Refining an antibody Fv against the protein component of bacterial ribonuclease P

The target, a bacterial ribonuclease P protein component, has the sequence: MLAAINRLTSREDFARVTRSPIRSTTHTLVGYLTNEPTLTTPKIGFVVSRAIGGSVTRHRVTRQLRHASKNALHILPQSSMVVVRATKREQDPHNEIPELFTSLNKKASR

The starting Fv has the sequence: VH: QVQLVQSGAEVKKPGASVKVSCKGSGYTSKHYFMHWVRQAPGQRLEWIGEIVSSDGSTKYNQKFKGRVTLTVDISASTAYMELSSLRSEDTAVYYCAREVFRHRELSEIWGQGTLVTVSS VL: DVVMTQSPLSLPVTPGEPASISCRSSQSPVGEEILSWINWYLQKPGQSPQLLIYGVSNRASGVPDRFSGSGSGTDFTLKISRVEAEDVGVYYCMQLNLFSGTFGQGTKVEIK

The predicted pose of the binder on its target:
């Protein structure tokens, strides 16, 4: 599971990151990235659309995305905050999350 | 010094289209949002939409969806708003506003406005 | 969609006195609406609007500290601790979410 130090929890930080112009889209995910100089490790938050399903389904999707994100954490800049928004039921998180993070990192460094 | 300079006033007939330009200067960031907002005489500000500079993605106020198109020419540092099928109710001052959020600080600079008059 | 309702719509003030403007959103934050961004703008006579407060309570660069924003849920407030003559104009609240932006009706602040 994604460690607590790598989890974005503040409502204000979620709102700030989702207003970042650094964003990318995969088949089922939208990613947002902003730089946060006070961080030494990335923080990642998840927003799962109600269109995906009820509470149980959304919690399961969140858990799957957290697991995939833990395995791809090294792709992200250390001083970053990221929000991953799931818009469709995730079918292949182990491939989509690395793709999303790679695209976000590339856009952030440009 | 960051500035946004909009194209000049326009007079149009009902049914025509108008394209307002918004040229930026003095900024180094290529990652921004361009908002478009209008104000009819004596009325409130009304949000039209926004465009993300990096990938051209847009969001539109539903009231204008189908009649408005936002674009950005990065190489020219210019954003455009095109409004079609004009009506007298579209008479307003049209503003562009550039939003950049970095390091917990938001910068938002507004153009001078462009009066669009729709009359027969 | 979201409607932003300001109160009062007209606010005559005396320089040196405090002023307060309220803004209410028609929808409480739920799910993706929890990501809403609340801004306050001042449009001085004959000028383009200018951002005062973003994200409920953050002052924009160059905005005097007599301006403050607060609120939660559906209710938001702009306060001016001591009004100055240069503060006259129309104040707008604005809610920006993942899908759209909406301005309030405006509050005209003028010296009485």
């Amino acid at each position: 599971m994604l460690a607590a130090i790598n989890r974005l929890t503040s409502r204000e930080d979620f709102a700030r990151v989702t207003r970042s112009p650094i964003r990318s889209t995969t088949h089922t995910l939208v990613g947002y990235l902003t730089n946060e100089p006070t961080l030494t490790t990335p923080k990642i938050g998840f927003v799962v659309s109600r269109a995906i399903g009820g509470s149980v389904t959304r919690h399961r999707v969140t858990r799957q995305l957290r697991h995939a994100s833990k395995n791809a954490l090294h792709i992200l800049p250390q001083s970053s905050m990221v929000v991953v928004r799931a818009t469709k039921r995730e079918q292949d998180p182990h491939n989509e999350i690395p793709e999303l993070f790679t695209s976000l990192n590339k856009k952030a460094s440009r | 010094q960051v500035q946004l300079v909009q194209s000049g006033a326009e007079v149009k007939k009902p049914g025509a289209s108008v394209k307002v330009s918004c040229k930026g200067s003095g900024y180094t960031s290529k990652h921004y949002f361009m908002h478009w907002v209008r104000q009819a005489p004596g009325q409130r500000l009304e949000w039209i939409g926004e465009i993300v500079s990096s990938d051209g993605s847009t969001k539109y106020n539903q009231k204008f969806k189908g009649r408005v198109t936002l674009t950005v020419d990065i190489s020219a540092s210019t954003a455009y708003m095109e409004l079609s099928s004009l009506r007298s109710e579209d008479t307003a001052v049209y503003y562009c506003a550039r939003e950049v959020f970095r390091h917990r600080e938001l910068s938002e600079i507004w153009g001078q406005g462009t009066l669009v008059t729709v009359s027969s | 969609d979201v409607v932003m309702t300001q109160s009062p719509l007209s606010l005559p003030v005396t320089p040196g006195e405090p002023a307060s403007i309220s803004c209410r959103s028609s929808q409480s934050p739920v799910g993706e609406e929890i990501l809403s961004w609340i801004n306050w703008y001042l449009q001085k006579p004959g000028q383009s609007p200018q951002l005062l407060i973003y994200g409920v309570s953050n002052r924009a660069s160059g905005v005097p500290d007599r301006f403050s924003g607060s609120g939660s849920g559906t209710d938001f407030t702009l306060k001016i601790s001591r009004v100055e003559a240069e503060d006259v104009g129309v104040y707008y609240c604005m809610q920006l979410n993942l899908f759209s932006g909406t301005f309030g009706q405006g509050t005209k602040v003028e010296i009485k």

Residues are numbered sequentially along each chain, not by an antibody scheme. The site is rich in arginine: a target helix carries R11, D13, R16 and R19, then leads through a loop at P21 and I22 into a strand at R23. The heavy chain covers this loop and reaches target E36, P37 and K107, while the light chain lies against the helix and target V47 and R85. All structures and binding effects here are computed, and would need testing by experiment.

The first candidate combines heavy-chain S57->N with light-chain G31->S/L35->W/L98->G. Judged against the starting design, it has greatly diminished predicted binding. Light-chain L35 originally rests on target F14, T18 and V47, and L98 on target R85. Tryptophan may crowd the former patch while glycine vacates the latter, but the candidate cannot be placed reliably on the target, so this is conjecture. The starting design stays.

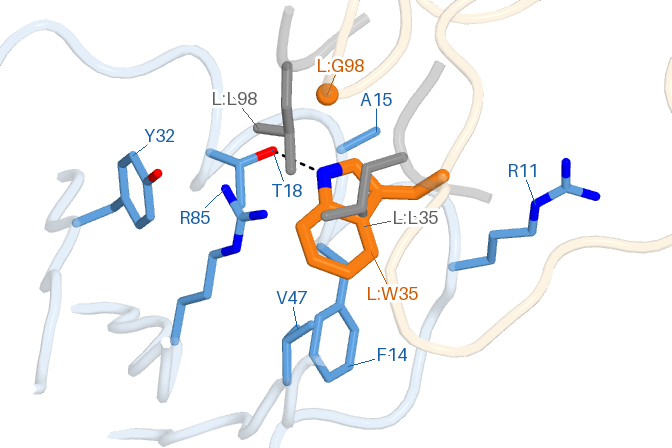
Light-chain L35->W/L98->G near target F14, T18, V47 and R85, with old side chains in gray, new ones in orange and target residues in blue. Throughout, dashed lines are the polar contacts of just the one model drawn; only those that persist from model to model count as bonds in the text.

If heavy-chain F33->I/H103->Y is applied, binding is predicted to go up. In CDR-H1, isoleucine retains the phenylalanine's packing against target R19 and P21 but gives up S20 and R23. In CDR-H3, tyrosine still lies against target P37, without the histidine's hydrogen bond to target N35. These contacts do not explain the gain. The candidate becomes the best design so far.

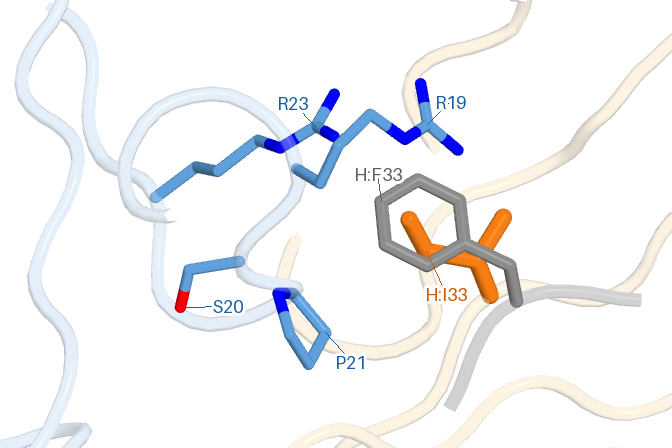
Heavy-chain F33->I beside target R19, S20, P21 and R23.

For heavy-chain K59->E/R104->E, the prediction is a large loss in affinity. Reversing these charges could relieve repulsion, since K59 sits near target R19 and R23, and R104 near target R16. However, R104 also forms a salt bridge with target E36, which glutamate would repel. No dependable model of the complex emerges to check this explanation, and both changes are dropped.

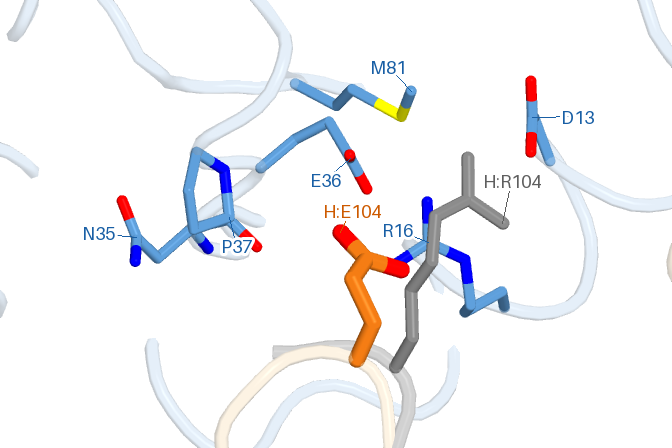
Heavy-chain R104->E, laid onto the earlier design's pose, near target D13, R16 and E36.

Compared with the best design so far, heavy-chain H31->K/V52->S improves predicted binding. Histidine hydrogen-bonds to the backbone of target K107, whereas lysine reaches that of A108 and R110, still touching I22. The CDR-H2 serine adds a hydrogen bond to the backbone of target P21, which valine's side chain cannot make. Heavy-chain D55 also gains a salt bridge with target K107, although heavy-chain S54 loses its bond to target P21. Either change may be responsible, and both are carried forward.

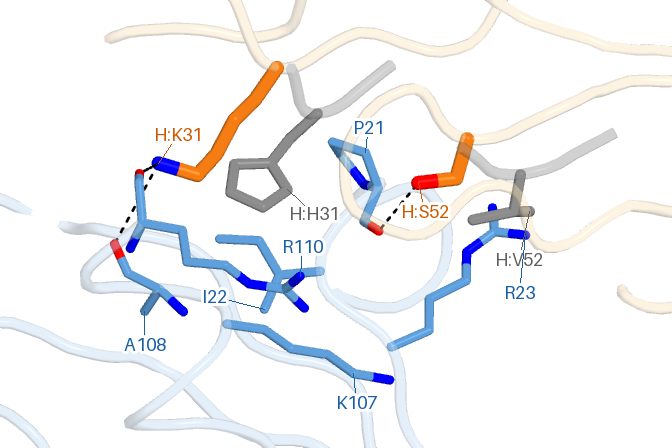
Heavy-chain H31->K/V52->S with target P21, I22, K107, A108 and R110.

With heavy-chain K31->W and light-chain V30->Y, binding is expected to go down. Tryptophan lies against target P21 and R110 and bonds to the K107 backbone, but the lysine's hydrogen bonds disappear, as does the heavy-chain D55 salt bridge. New contacts between light-chain Y30 and target R11 apparently do not compensate. Neither change is kept.

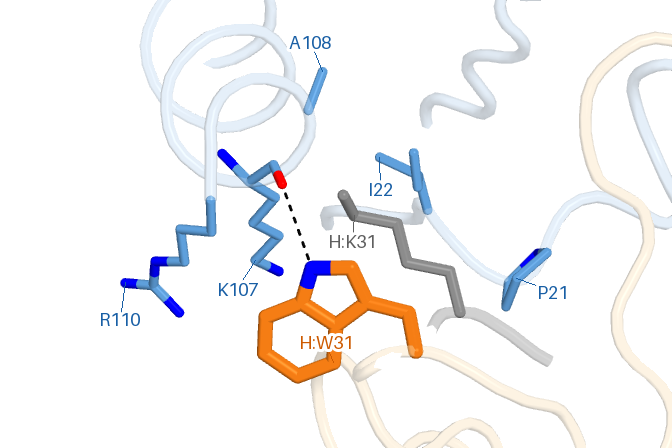
Heavy-chain K31->W among target P21, I22, K107 and R110.

Heavy-chain K31->D with light-chain G31->Q/I34->W/L98->Y gives a predicted loss in affinity. Aspartate exchanges the lysine's hydrogen bonds for a salt bridge with target R110. In the light chain, W34 spreads from target R11 onto F14 while L35 loses that contact, and Y98 meets target R85 where leucine meets T18. The larger rings may disturb the fit along the helix, but no change is tested alone. The set is discarded.

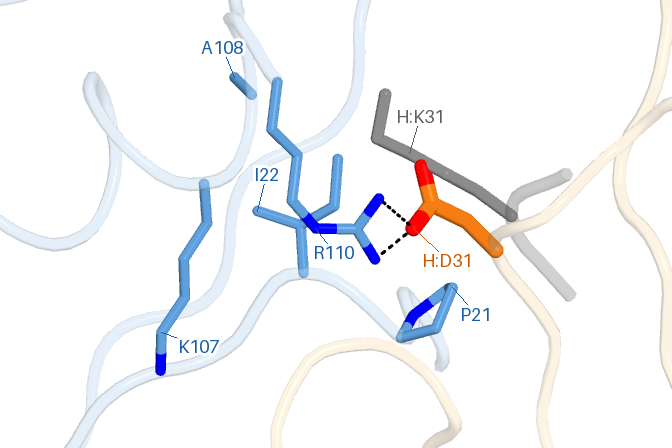
Heavy-chain K31->D near target P21, I22 and R110.

Judged against the best design so far, heavy-chain F101->D/R104->W sharply weakens modelled binding. F101 normally lies against target R16, and R104 bridges to target D13 and E36. Neither replacement holds a lasting contact, the Fv shifts, and heavy-chain E50 loses its salt bridge with target R19. This part of CDR-H3 seems to help position the whole binder, and it is left as it was.

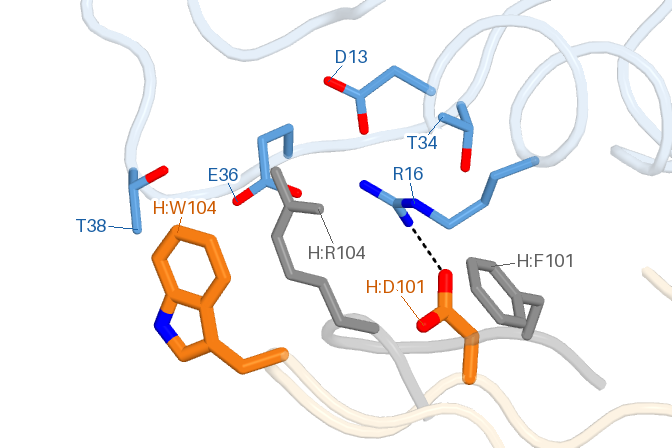
Heavy-chain F101->D/R104->W with target D13, R16 and E36.

If heavy-chain K31->N and light-chain E33->D are introduced, predicted binding falls. Asparagine still touches target I22 but lacks the lysine's bonds to target A108 and R110, plausibly because it is shorter and uncharged. The shortened light-chain acid also loses a glancing contact with target R50. Despite new hydrogen bonds from heavy-chain S54, the candidate is set aside.

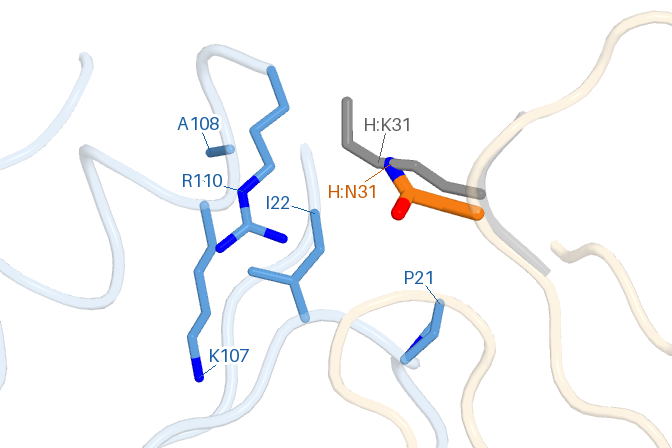
Heavy-chain K31->N beside target I22, A108 and R110.

The estimate for heavy-chain D55->A/F101->Y/Y103->L with light-chain N97->I is a large loss in affinity. Alanine removes the charge that pairs with target K107, and the CDR-H3 changes alter the residues resting on target R16 and P37. Light-chain N97 only grazes target R19. The new binding arrangement is too uncertain to reveal a cause, and nothing is retained.

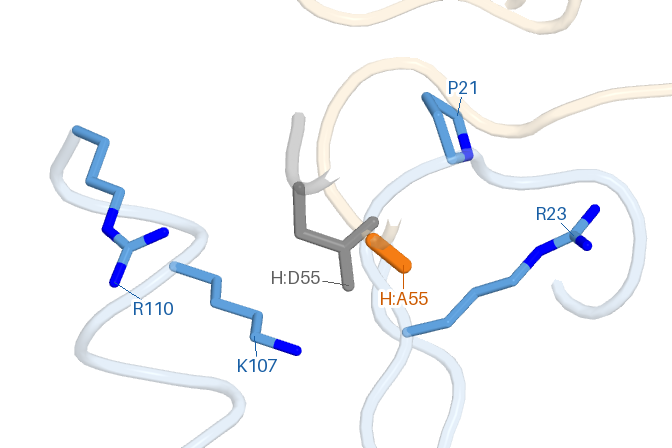
Heavy-chain D55->A near target P21, R23, K107 and R110.

Relative to the best design so far, heavy-chain R104->E with light-chain F99->L greatly diminishes computed binding. Salt bridges with target D13 and E36 give way to an acid facing E36, while light-chain position 99 merely brushes target R85 with either side chain. The charge reversal is therefore the likelier cause: even a strongly basic target has acidic patches. Both changes are rejected.

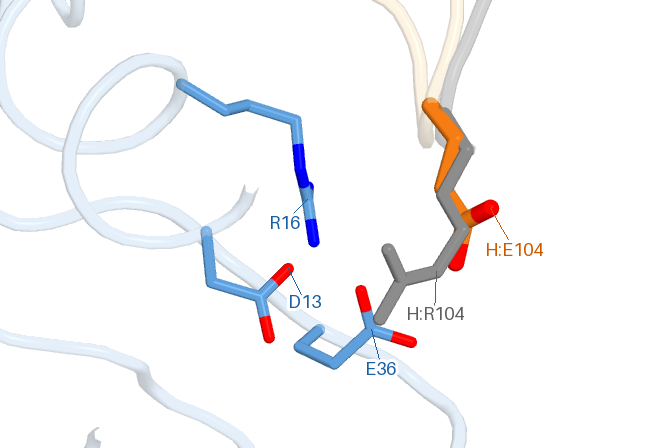
Heavy-chain R104->E with target D13, R16 and E36.

When heavy-chain F101->Y and light-chain G31->K are applied, binding is predicted to decline. Tyrosine preserves the packing on target R16, and lysine loses only the glycine's faint contact with target R50. The added hydroxyl or positive charge may be unwelcome, but the contacts do not settle the matter. The best design so far stands.

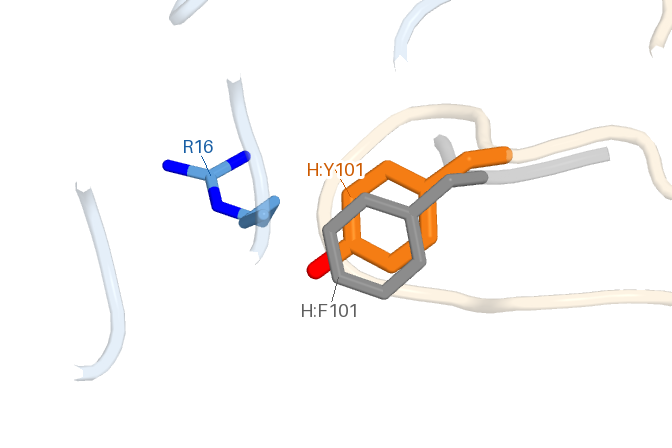
Heavy-chain F101->Y beside target R16.

For heavy-chain S54->T/E108->W with light-chain P29->V/V30->D, the prediction is a gain in affinity. Threonine, which adds a methyl group to serine, packs against target I22 and hydrogen-bonds with target P21 and R110. In CDR-L1, V29 makes a backbone hydrogen bond to target R11, perhaps because removing proline frees the loop. Light-chain D30 only skims target R11, and heavy-chain W108 makes no persistent contact. The changes go forward together, their separate contributions unknown.

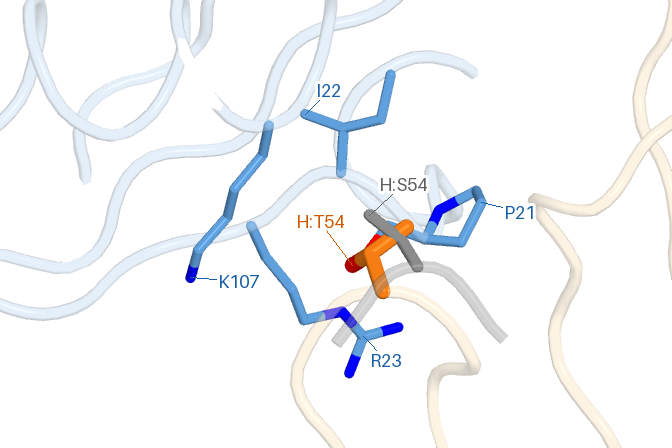
Heavy-chain S54->T with target P21, I22, R23 and K107.

Judged against this new best design, heavy-chain S52->M/T54->W/F101->Y with light-chain S36->Q confers much weaker predicted binding. The small hydroxyl residues of CDR-H2 hydrogen-bond to the backbone of target P21, and their bulky replacements do not. The Fv moves, and heavy-chain K31 loses its hold on target I22, A108 and R110. Crowding at the target loop is a reasonable inference. The candidate is dropped.

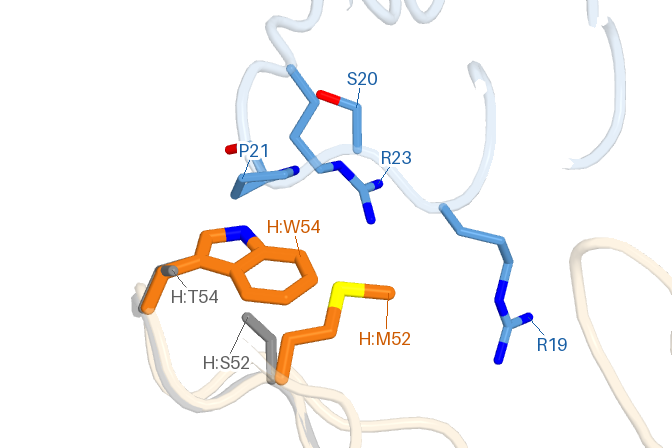
Heavy-chain S52->M/T54->W near target R19, S20, P21 and R23, with the old binder laid onto the new pose.

If heavy-chain K31->D is paired with light-chain E32->P, binding is expected to rise. Aspartate keeps the contact with target I22 and forms a salt bridge with target R110, while heavy-chain K30 takes over the bond to that residue's backbone. Heavy-chain Y103 gains a hydrogen bond to target E36, and the proline lightly touches target V47 and R50. K31->D also appears in an earlier, losing candidate, so the accompanying changes evidently matter. This pair is adopted.

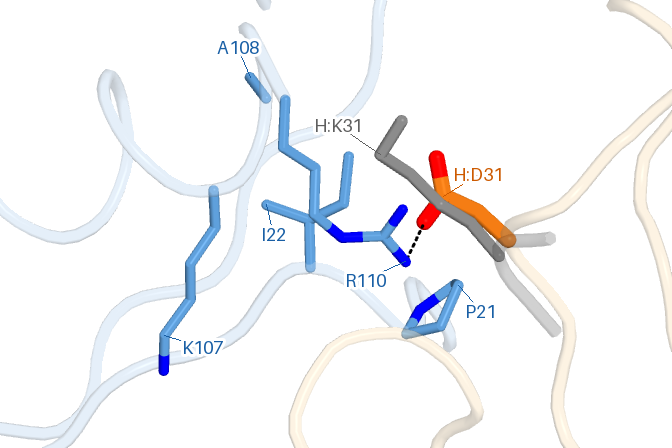
Heavy-chain K31->D among target I22, A108 and R110.

Heavy-chain E50->D/S57->Q brings a large predicted loss in affinity. E50 forms salt bridges with target R19 and R23, but aspartate, a methylene shorter, scarcely reaches R19. Glutamine keeps the serine's backbone bond to target R23 while its side chain bonds to target T25 instead. The result suggests that an acid needs reach as well as charge here. Neither change is kept.

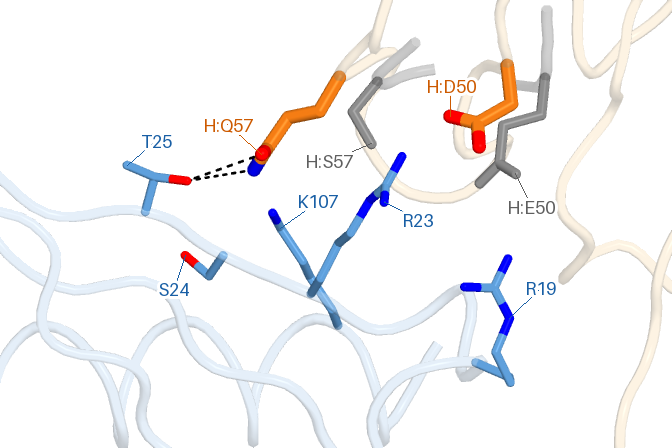
Heavy-chain E50->D/S57->Q with target R19, R23 and T25.

Against the best design so far, heavy-chain H35->E with light-chain L96->D severely reduces modelled binding. Both positions border target R19, with the leucine packed against it and the histidine just in reach. Heavy-chain E50 and E99 already pair with that arginine, so further acids may bury excess charge while sacrificing packing. No reliable arrangement is found to support this reading, and the pair is discarded.

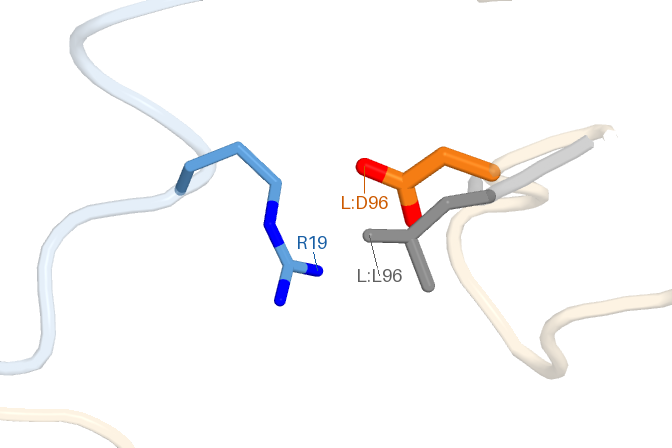
Light-chain L96->D, laid onto the earlier design's pose, beside target R19.

If heavy-chain D31->I and light-chain W37->Y are applied, predicted binding goes down. Isoleucine touches target P21 and I22 but cannot form the salt bridge with target R110. Tyrosine covers target A15, R16 and R19 as tryptophan does, yet lacks its hydrogen bond to the A15 backbone. Packing alone appears not to replace these polar contacts, and the changes are not taken up.

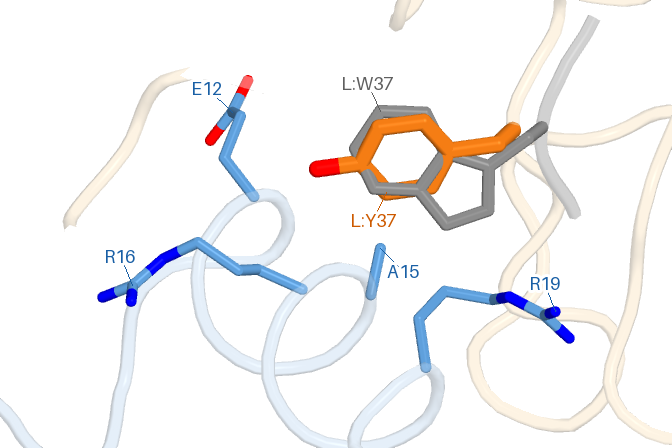
Light-chain W37->Y with target A15, R16 and R19.

The best design overall carries heavy-chain H31->D/F33->I/V52->S/S54->T/H103->Y/E108->W and light-chain P29->V/V30->D/E32->P. It is predicted to bind far better than the starting Fv, and its interface is modelled with confidence.

Its sequence is: VH: QVQLVQSGAEVKKPGASVKVSCKGSGYTSKDYIMHWVRQAPGQRLEWIGEISSTDGSTKYNQKFKGRVTLTVDISASTAYMELSSLRSEDTAVYYCAREVFRYRELSWIWGQGTLVTVSS VL: DVVMTQSPLSLPVTPGEPASISCRSSQSVDGPEILSWINWYLQKPGQSPQLLIYGVSNRASGVPDRFSGSGSGTDFTLKISRVEAEDVGVYYCMQLNLFSGTFGQGTKVEIK

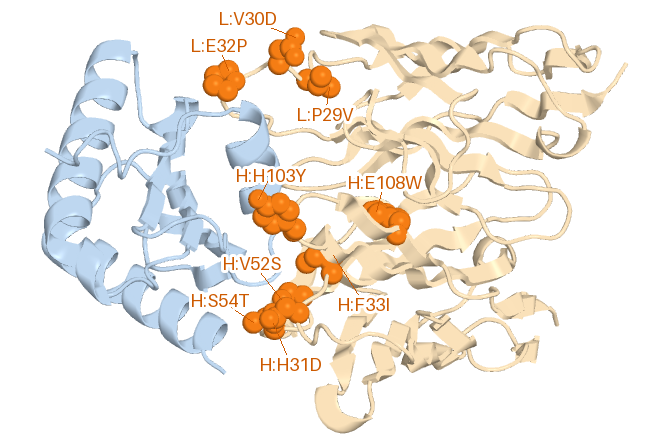
The whole final complex, with the target in pale blue, the binder in pale orange and side chains that differ from the start as orange spheres.

The predictions favor a binder that matches this target's charges locally. In the heavy chain, that means glutamates at 50 and 99 for target R19, aspartate at 55 for target K107, and arginine at 104 for target D13 and E36. Heavy-chain position 31 does best when it engages the target's C-terminal end, through lysine or, in the final setting, aspartate. Small hydroxyl side chains at heavy-chain 52 and 54 suit the target loop at P21 and I22.

The favored packing comes from heavy-chain F101 on target R16, heavy-chain Y103 on target P37, and light-chain L35, W37, L96 and L98 along the target helix, with the light-chain V29 backbone bonding to target R11. The predictions argue against replacing heavy-chain R104 or F101, shortening heavy-chain E50, putting bulky residues at heavy-chain 52 and 54, or adding more acids around target R19. Because every candidate combines changes, each preference for a single position remains an inference.